Q: The target is a DUF1877 family protein from Actinomycetes: MGIYYDYFSAPDDQAAASAFAEGPDDAGFDTVCVKTIDPAVLLGQAVGLLICEPVSRVTGHPRFVHLVTSSEAESTWIVTLPDEVRDAMADAPCERLAEISIPWSQAEEFYGCADPGDLADFLNELAALARRARSHDHGLYCHMVL

The starting antibody Fv, with each chain numbered sequentially, is: VH: QVQLQESGPGLVKPSETLSLTCTVSGFSVSEDLWHWVRQAPGKGLEWLGVISYLAKTYYNTPFTSRLTISVDTSKNQFSLKLSSVTAADTAVYYCARDDGRVLDHWGQGTLVTVSS VL: EIVLTQSPDFQSVTPKEKVTITCRASQSVFYLLHWYQQKPDQSPKLLIKHAKVLASGIPSRFSGSGSGTDFTLTINSLEAEDAATYYCQQSFQGLRTFGQGTKLEIK

Structure prediction before any mutation:
Amino acid sequence: MGIYYDYFSAPDDQAAASAFAEGPDDAGFDTVCVKTIDPAVLLGQAVGLLICEPVSRVTGHPRFVHLVTSSEAESTWIVTLPDEVRDAMADAPCERLAEISIPWSQAEEFYGCADPGDLADFLNELAALARRARSHDHGLYCHMVL
Amino acid sequence: QVQLQESGPGLVKPSETLSLTCTVSGFSVSEDLWHWVRQAPGKGLEWLGVISYLAKTYYNTPFTSRLTISVDTSKNQFSLKLSSVTAADTAVYYCARDDGRVLDHWGQGTLVTVSS
Amino acid sequence: EIVLTQSPDFQSVTPKEKVTITCRASQSVFYLLHWYQQKPDQSPKLLIKHAKVLASGIPSRFSGSGSGTDFTLTINSLEAEDAATYYCQQSFQGLRTFGQGTKLEIK
């Protein structure tokens, strides 16, 4: 049980906004889908661990979870991630992602239900998406039906 | 068809332990997060705490020394115990389901009065 | 702890009026702000989730807006049955908090 989040890459905010209606996978964007791991609460914690910064510095970035506006956005949200997050993920070795997944799994907002291995698997998929996005000069976004 | 129903004594003496049970029907207690919220007469909503289906708990700061939330998957129930009660603990107590971020189903509430 | 401050605490309202209630968070909760309606002698009911998404069965006269720290609940054409207390609630942190409530009364 839980909400699904679609992390995807797009050239810019206007292109990302075209995913509101169908979702990014169906609209043909390069997409990684995950259960439970939202961009604001949970991903920010992982990024803080990855770059060795307090979570408040991560969540204070103007592009962190910045709302992409659309006239069609009734029950859906698309938010941005900073290019600095994309780049940190793209550069992260798999060993580092496995390492941070252990303390990340212990975050209160997982309520004891997170497996470090599953978290590492997701981070590796997101890192691969980030590498592909950077190779095309694309940003990272998250689409969610809430 | 998800339904939550609080049960327990409506009157508790000061210094004793308040004990309530929430019975869940139409949904398994083993799949979501389960909350207790209370409301003193004429006052606002006060969040007490949450338990996951893996029995991991988080309590509101003022209650950490007195509050215990537990889950019984075999009975599809979760429970609240609040020790050392005073008149300030008189309230309507609600149980609620959390679908991951929101309290989307609430019990009807049960009034517990703390009085000698 | 994230403090949610609602305004106003109380408002006397006339049917068919547009009513606006605000909720301000002491730090950003992004889109993780929800609204509940509690009619007299009833349990709270989820009204709006994630700032702007109407819960199932909620009439379209209700709408929500905002993100970050400032949020608004709007009732576009008030009906008598909307007399209730409205609470905002954040789920950004595991430690959930409610606003103090806004009571709407008819007249």
């Amino acid at each position: 049980m839980g909400i699904y989040y679609d992390y995807f890459s797009a050239p810019d905010d206007q292109a990302a906004a075209s995913a509101f209606a169908e979702g990014p996978d169906d609209a043909g964007f390069d997409t990684v889908c995950v259960k439970t791991i939202d961009p604001a609460v949970l991903l920010g914690q992982a990024v803080g661990l990855l770059i060795c910064e307090p979570v408040s510095r991560v969540t204070g970035h103007p592009r962190f979870v910045h709302l992409v506006t659309s006239s069609e956005a009734e029950s859906t949200w698309i938010v941005t991630l900073p290019d600095e997050v994309r780049d940190a993920m793209a550069d992260a070795p798999c060993e580092r992602l496995a390492e941070i997944s252990i303390p990340w799994s212990q975050a209160e907002e997982f309520y004891g239900c997170a497996d470090p291995g599953d978290l590492a698997d997701f981070l590796n998929e997101l890192a691969a998406l980030a590498r592909r996005a950077r190779s095309h000069d694309h940003g990272l976004y998250c689409h969610m039906v809430l | 068809q998800v339904q939550l129903q609080e049960s327990g004594p409506g009157l508790v003496k000061p210094s004793e332990t308040l004990s309530l049970t929430c019975t869940v029907s139409g949904f398994s207690v083993s799949e979501d997060l389960w909350h207790w919220v209370r409301q003193a007469p004429g006052k606002g909503l006060e969040w007490l705490g949450v338990i996951s289906y893996l029995a991991k708990t988080y309590y509101n700061t003022p209650f950490t020394s007195r509050l215990t939330i537990s889950v019984d998957t075999s009975k599809n129930q979760f429970s609240l115990k609040l020790s050392s009660v005073t008149a300030a603990d008189t309230a309507v107590y609600y149980c609620a389901r959390d679908d991951g971020r929101v309290l989307d189903h609430w019990g009807q509430g049960t009034l517990v009065t703390v009085s000698s | 702890e994230i403090v949610l401050t609602q305004s106003p605490d109380f408002q006397s309202v006339t049917p068919k009026e547009k009513v606006t209630i605000t909720c301000r968070a002491s730090q950003s909760v992004f889109y993780l702000l929800h609204w509940y309606q509690q009619k007299p002698d009833q349990s709270p009911k989820l009204l709006i989730k994630h700032a702007k998404v109407l819960a199932s069965g909620i009439p379209s006269r209700f709408s929500g807006s905002g993100s970050g720290t400032d949020f608004t609940l709007t009732i576009n054409s008030l009906e008598a049955e909307d007399a209730a207390t409205y609470y905002c609630q954040q789920s950004f942190q595991g430690l959930r908090t409610f606003g103090q409530g806004t009571k709407l009364e008819i007249k």

A: All structures and binding outcomes discussed here are computed by a model rather than measured.

Q: What does VL F30→W do?

A: This mutant is expected to be a weaker binder, so the starting design remains the reference, the best design so far. In CDR-L1, F30 lies against target A40, T59, F64 and V65. Tryptophan loses T59, and neighbouring VL Y31 loses its hydrogen bond to target D38 and its packing against A40 and V65. The larger ring probably crowds its neighbour.

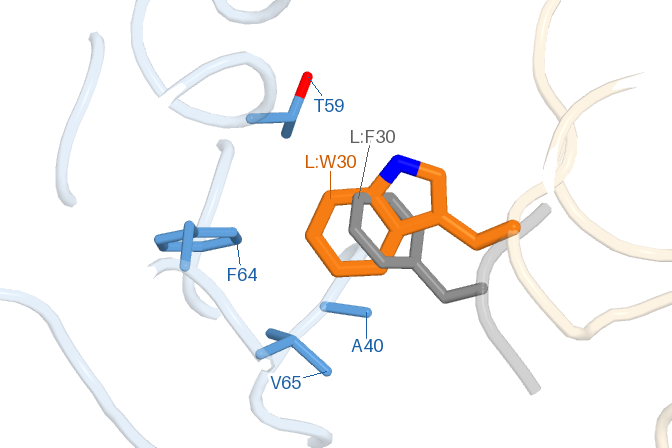
VL F30→W beside target A40, T59, F64 and V65, with the old side chain gray, the new one orange and target residues blue. Dashes in these pictures mark polar contacts in a single prediction; the text follows the consensus of the predictions, so the two can differ.

Q: How about VL K52→R/A55→E/F92→A?

A: Predicted binding is about the same, and the swaps are not kept. In CDR-L2, arginine still rests on target W77 but lacks lysine's hydrogen bond to the A73 backbone, while position 55 has no lasting contact either way. In CDR-L3, alanine gives up most of F92's contact with target A40 and V41. VL Y31 also loses its bond to target D38, though VL F30 now reaches V41.

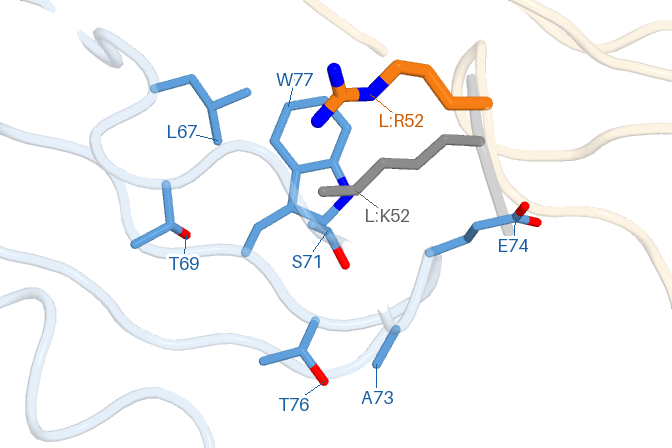
VL K52→R near target A73, E74, T76 and W77.

Q: What happens with VH D32→H?

A: The modelled interface improves, and this mutant becomes the reference. The contacts do not explain why. This CDR-H1 aspartate only grazes target M1, histidine makes no steady contact, and VH R101 loses its salt bridge to target D38. Removing a negative charge may suit this acidic target, but that is conjecture.

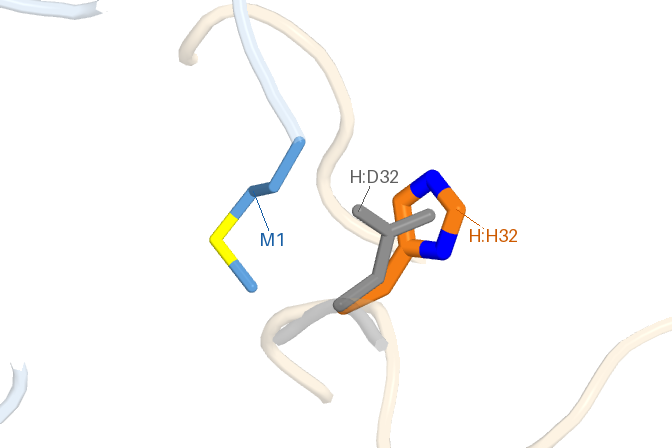
VH D32→H near target M1.

Q: And VH S52→Y with VL K52→T/V53→L?

A: A much weaker binder is expected, so the reference stands. In the reference, VH S52 in CDR-H2 hydrogen-bonds to the target Y111 backbone, VL K52 bonds to the T76 backbone and leans on W77, and VL V53 touches S75. The mutant cannot be placed reliably on the target. Tyrosine may be too bulky for the serine's site, but no single swap can be blamed.

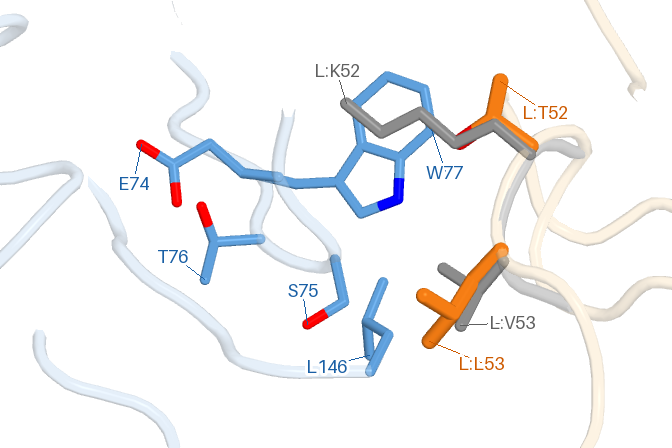
VL K52→T/V53→L laid onto the reference pose, near target S75, T76, W77 and L146.

Q: What does VL F92→A do alone?

A: The modelled interface deteriorates sharply, and the swap is dropped. Phenylalanine covers target A40 and V41, whereas alanine only brushes V41 and E109. VL L32 also leaves target V41, and VL Y31 loses its bond to D38, although VH R101 regains its salt bridge. The ring probably helps bury this hydrophobic patch, but the earlier neutral result suggests that the cost depends on the surrounding sequence.

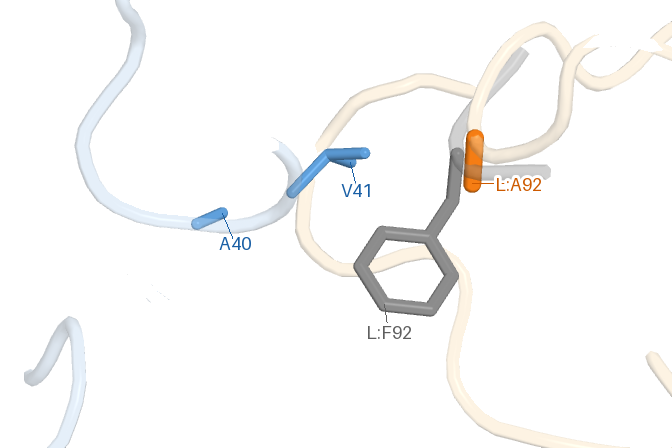
VL F92→A beside target A40 and V41.

Q: How does VL V53→T fare?

A: It is expected to bind about as well as the reference, which keeps valine. Threonine is similar in size and preserves the contact with target S75, while adding a hydrogen bond to the L146 backbone. Packing shifts elsewhere, with VL S67 reaching target W77, VL Y31 leaving V79 and VL L32 leaving V41. The extra bond brings no net gain.

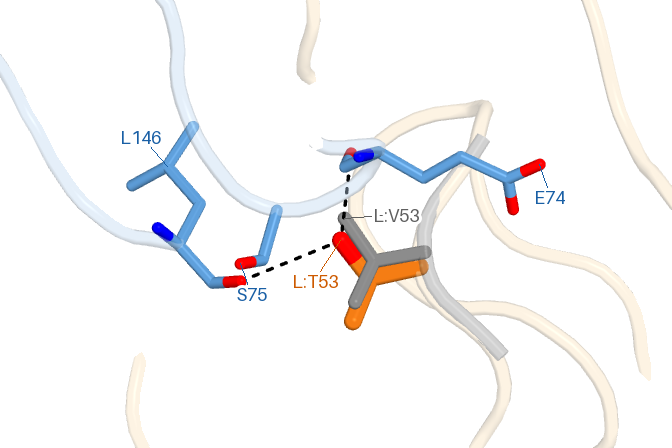
VL V53→T with target E74, S75 and L146.

Q: What about VL Y31→W?

A: This mutant is expected to be a far weaker binder and is set aside. The CDR-L1 tyrosine sits among target A40, V65, W77, V79, M144 and L146 while hydrogen-bonding to D38. Tryptophan keeps much of that packing and adds P39, but loses D38 and V79. Tyrosine seems to match both the size of this hydrophobic site and the acid at its edge.

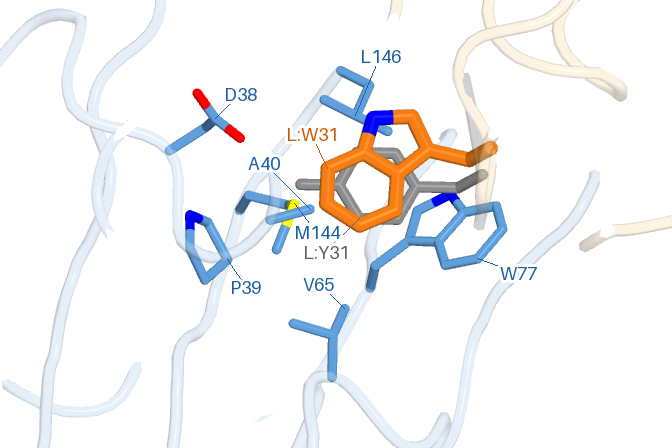
VL Y31→W among target D38, P39, A40, V65, W77, M144 and L146.

Q: What comes of VH L33→H/L54→I with VL F92→A?

A: The modelled interface holds about level, so nothing is carried forward. Histidine in CDR-H1 lies against target Y111 as leucine does, and isoleucine in CDR-H2 keeps C113 while adding G112. VL A92 again uncovers target A40, and VL Y31 again loses its bond to D38. Since F92→A alone is so costly on this reference, the VH swaps appear to compensate, though their shares are unknown.

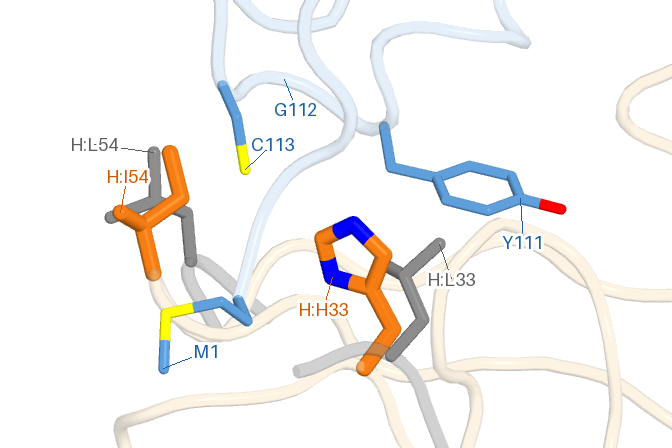
VH L33→H/L54→I near target M1, Y111, G112 and C113.

Q: And VH Y58→E?

A: Weaker binding is predicted, and tyrosine stays. From CDR-H2, Y58 hydrogen-bonds to the target E108 backbone and rests against E108 and Y111. Glutamate holds no lasting contact, and the antibody adopts a different pose. Losing the ring and bringing a negative charge toward target E108 and E109 are both plausible causes.

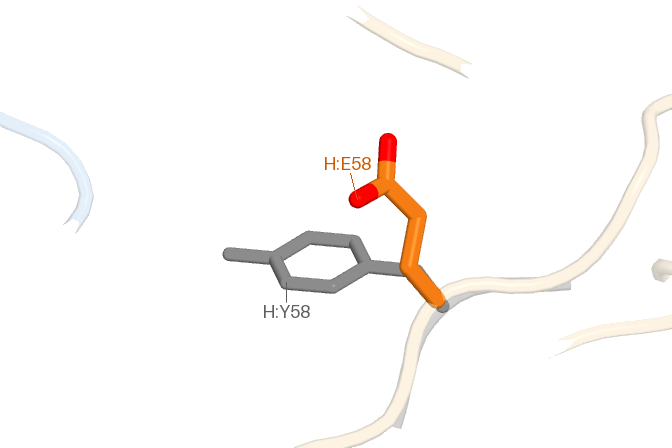
VH Y58→E with the old binder laid onto the new pose, where no target residue is close enough to be drawn.

Q: What is the result of VH Y53→F/Y58→T with VL F30→L?

A: The modelled interface deteriorates greatly, leaving the reference in place. VH F53 retains the tyrosine's contact with target C113, but VH T58 hardly reaches E108 and Y111, and VL L30 loses V65. The pose shifts, and VL K52 loses its bond to the target T76 backbone. This fits a need for the ring at VH 58, though the other swaps may contribute.

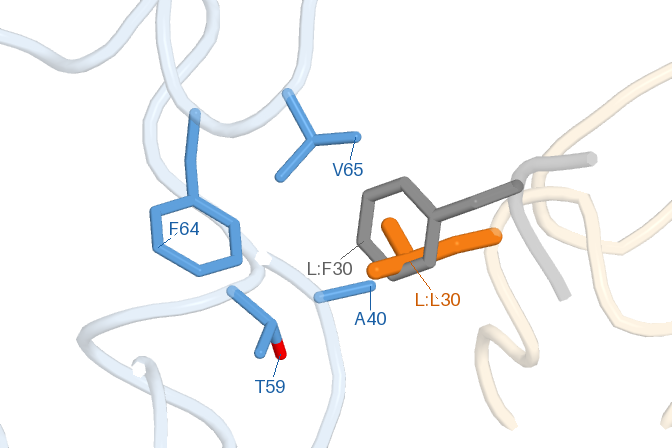
VL F30→L beside target A40, T59, F64 and V65.

Q: How does VL K52→M compare?

A: It is expected to be a weaker binder and is not kept. Methionine stays on target W77 and extends along S70, S71 and E72, but its side chain cannot donate lysine's hydrogen bond to the T76 backbone. The added packing apparently does not replace a positively charged donor beside this loop.

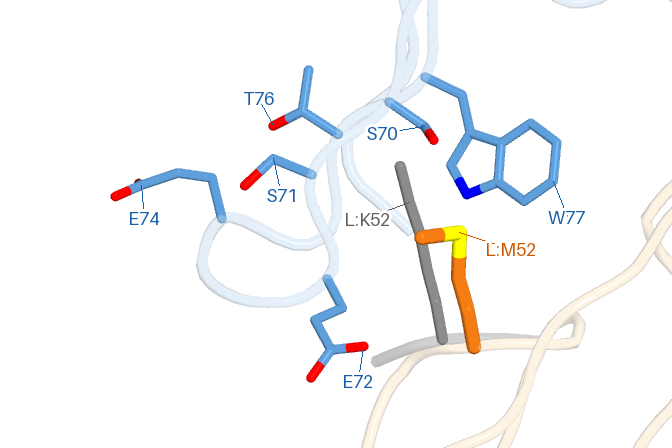
VL K52→M near target S70, S71, E72, T76 and W77.

Q: What about VH L33→H/V50→I with VL K52→R?

A: A stronger binder is expected, and this becomes the reference. VL R52 keeps target W77 and hydrogen-bonds to the backbone at A73 as well as T76. VH I50 in CDR-H2 meets target Y111 as valine does, while VH H33 has a looser contact there than leucine. The VL G94 backbone also gains a bond to target Y111. This mutant cannot apportion the credit, and H33 and R52 each also occur in neutral combinations.

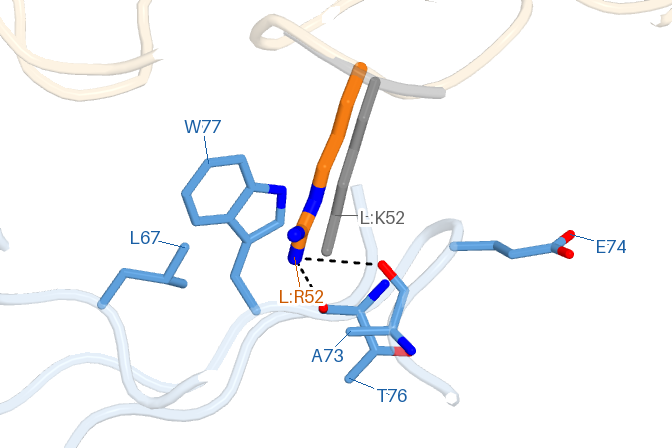
VL K52→R with target L67, A73, E74, T76 and W77.

Q: What does VL V53→I do?

A: Predicted binding hardly changes, so valine remains. Isoleucine keeps target S75 and also reaches L146, while VH Y53 loses contact with target M1. Taken with the threonine result, this suggests that the position accepts various beta-branched side chains.

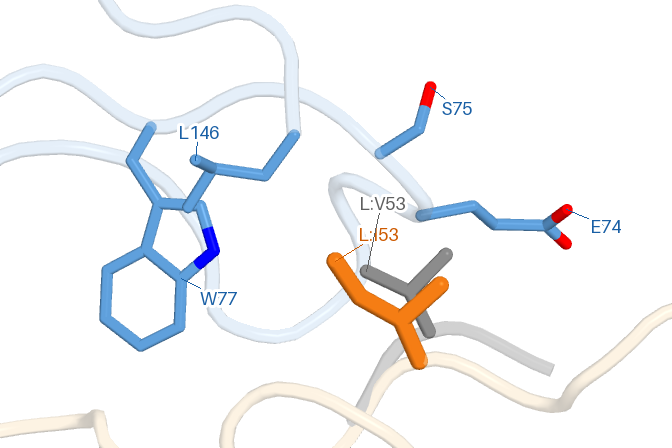
VL V53→I beside target E74, S75, W77 and L146.

Q: And VH S28→P/Y53→K/L54→G?

A: The modelled interface neither improves nor deteriorates appreciably, and the reference is unchanged. Position 28 in CDR-H1 has no persistent contact before or after. Lysine at 53 keeps target C113 but loses M1, and glycine at 54 gives up most of leucine's contact with C113. Large hydrophobic side chains seem dispensable here, at least in this combination.

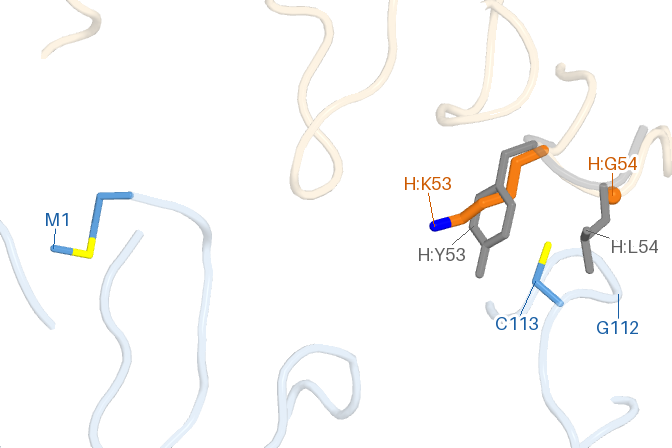
VH Y53→K/L54→G near target M1, G112 and C113.

Q: What happens with VL G94→A?

A: The modelled interface improves, making this the new reference. Glycine in CDR-L3 contributes backbone hydrogen bonds to target E109 and Y111. Alanine preserves them and adds packing against E108, E109 and Y111. Its methyl group probably fills a small gap without disturbing the loop.

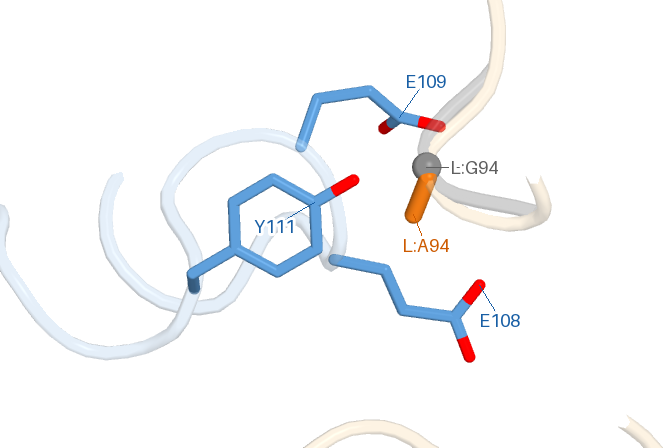
VL G94→A beside target E108, E109 and Y111.

Q: How does VL R96→F fare?

A: Expected binding is much the same, and arginine is retained. This CDR-L3 residue hydrogen-bonds to target Y111, which phenylalanine only skims. VH H33 now settles against Y111, VH R101 moves its hydrogen bond from the target backbone at T36 to E109, and VH Y58 loses its bond to E108. The gains and losses may cancel.

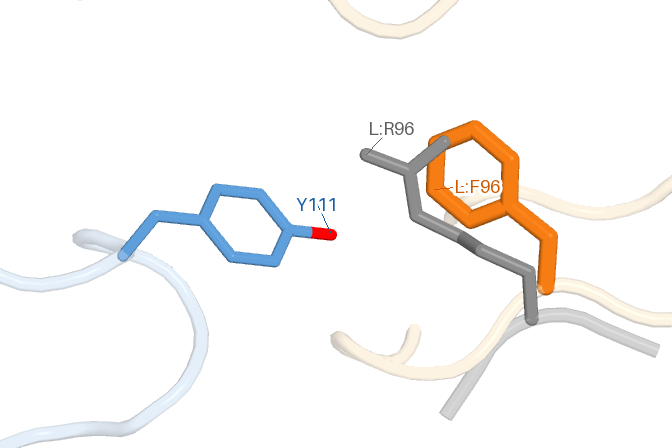
VL R96→F next to target Y111.

Q: What about VH I50→V?

A: The mutant is expected to be a weaker binder, so isoleucine stays. Both side chains touch target Y111, and with valine VH H33 gains contact there too, so the contacts alone do not explain the decline. Isoleucine's extra carbon may give a snugger fit. This reversal isolates one swap from the earlier combination and shows that I50 helps in the present reference.

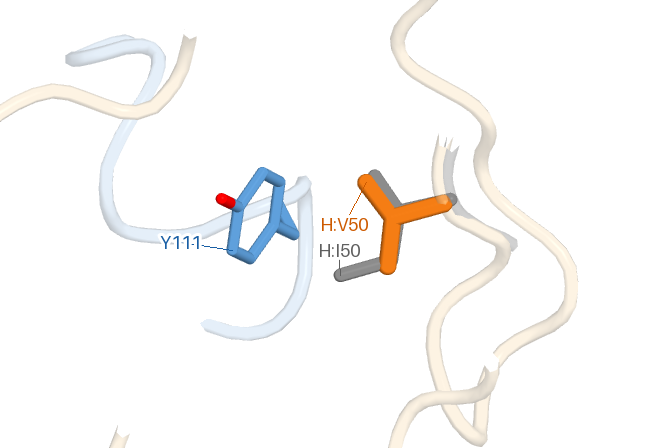
VH I50→V next to target Y111.

Q: Which design is best overall?

A: It carries VH D32→H/L33→H/V50→I and VL K52→R/G94→A. It is expected to be a far stronger binder than the starting design, and its interface is modelled with confidence. Its sequence is: VH: QVQLQESGPGLVKPSETLSLTCTVSGFSVSEHHWHWVRQAPGKGLEWLGIISYLAKTYYNTPFTSRLTISVDTSKNQFSLKLSSVTAADTAVYYCARDDGRVLDHWGQGTLVTVSS VL: EIVLTQSPDFQSVTPKEKVTITCRASQSVFYLLHWYQQKPDQSPKLLIKHARVLASGIPSRFSGSGSGTDFTLTINSLEAEDAATYYCQQSFQALRTFGQGTKLEIK

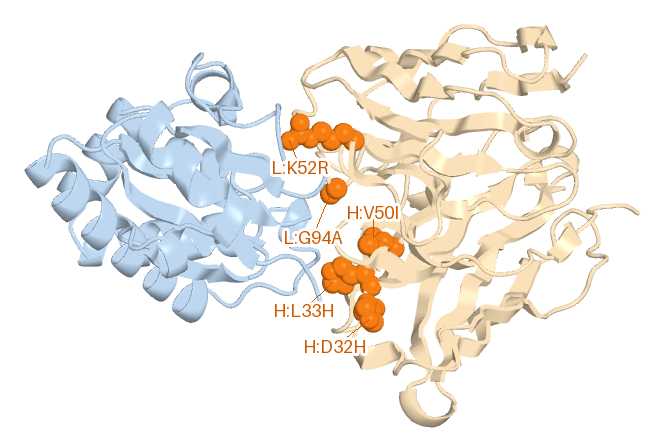
The whole final complex, with the target pale blue, the binder pale orange and side chains that differ from the start as orange spheres.

Q: What does this target want from a binder?

A: The predictions favor aromatic side chains of the right size on the hydrophobic surface around target A40, V41 and V65: phenylalanine at VL 30 and 92, and tyrosine at VL 31, which also reaches target D38. Around target E108 to Y111, they favor isoleucine at VH 50, tyrosine at VH 58 and alanine at VL 94, and probably a small hydrogen-bonding serine at VH 52. Lysine or arginine at VL 52 suits the target backbone at T76, and histidine is preferred to aspartate at VH 32.

VL 53 and 96 tolerate the single swaps tried, and VH 53 and 54 appear flexible. The predictions argue against tryptophan at VL 30 or 31, methionine at VL 52, glutamate at VH 58, and trimming VL F92 to alanine on its own.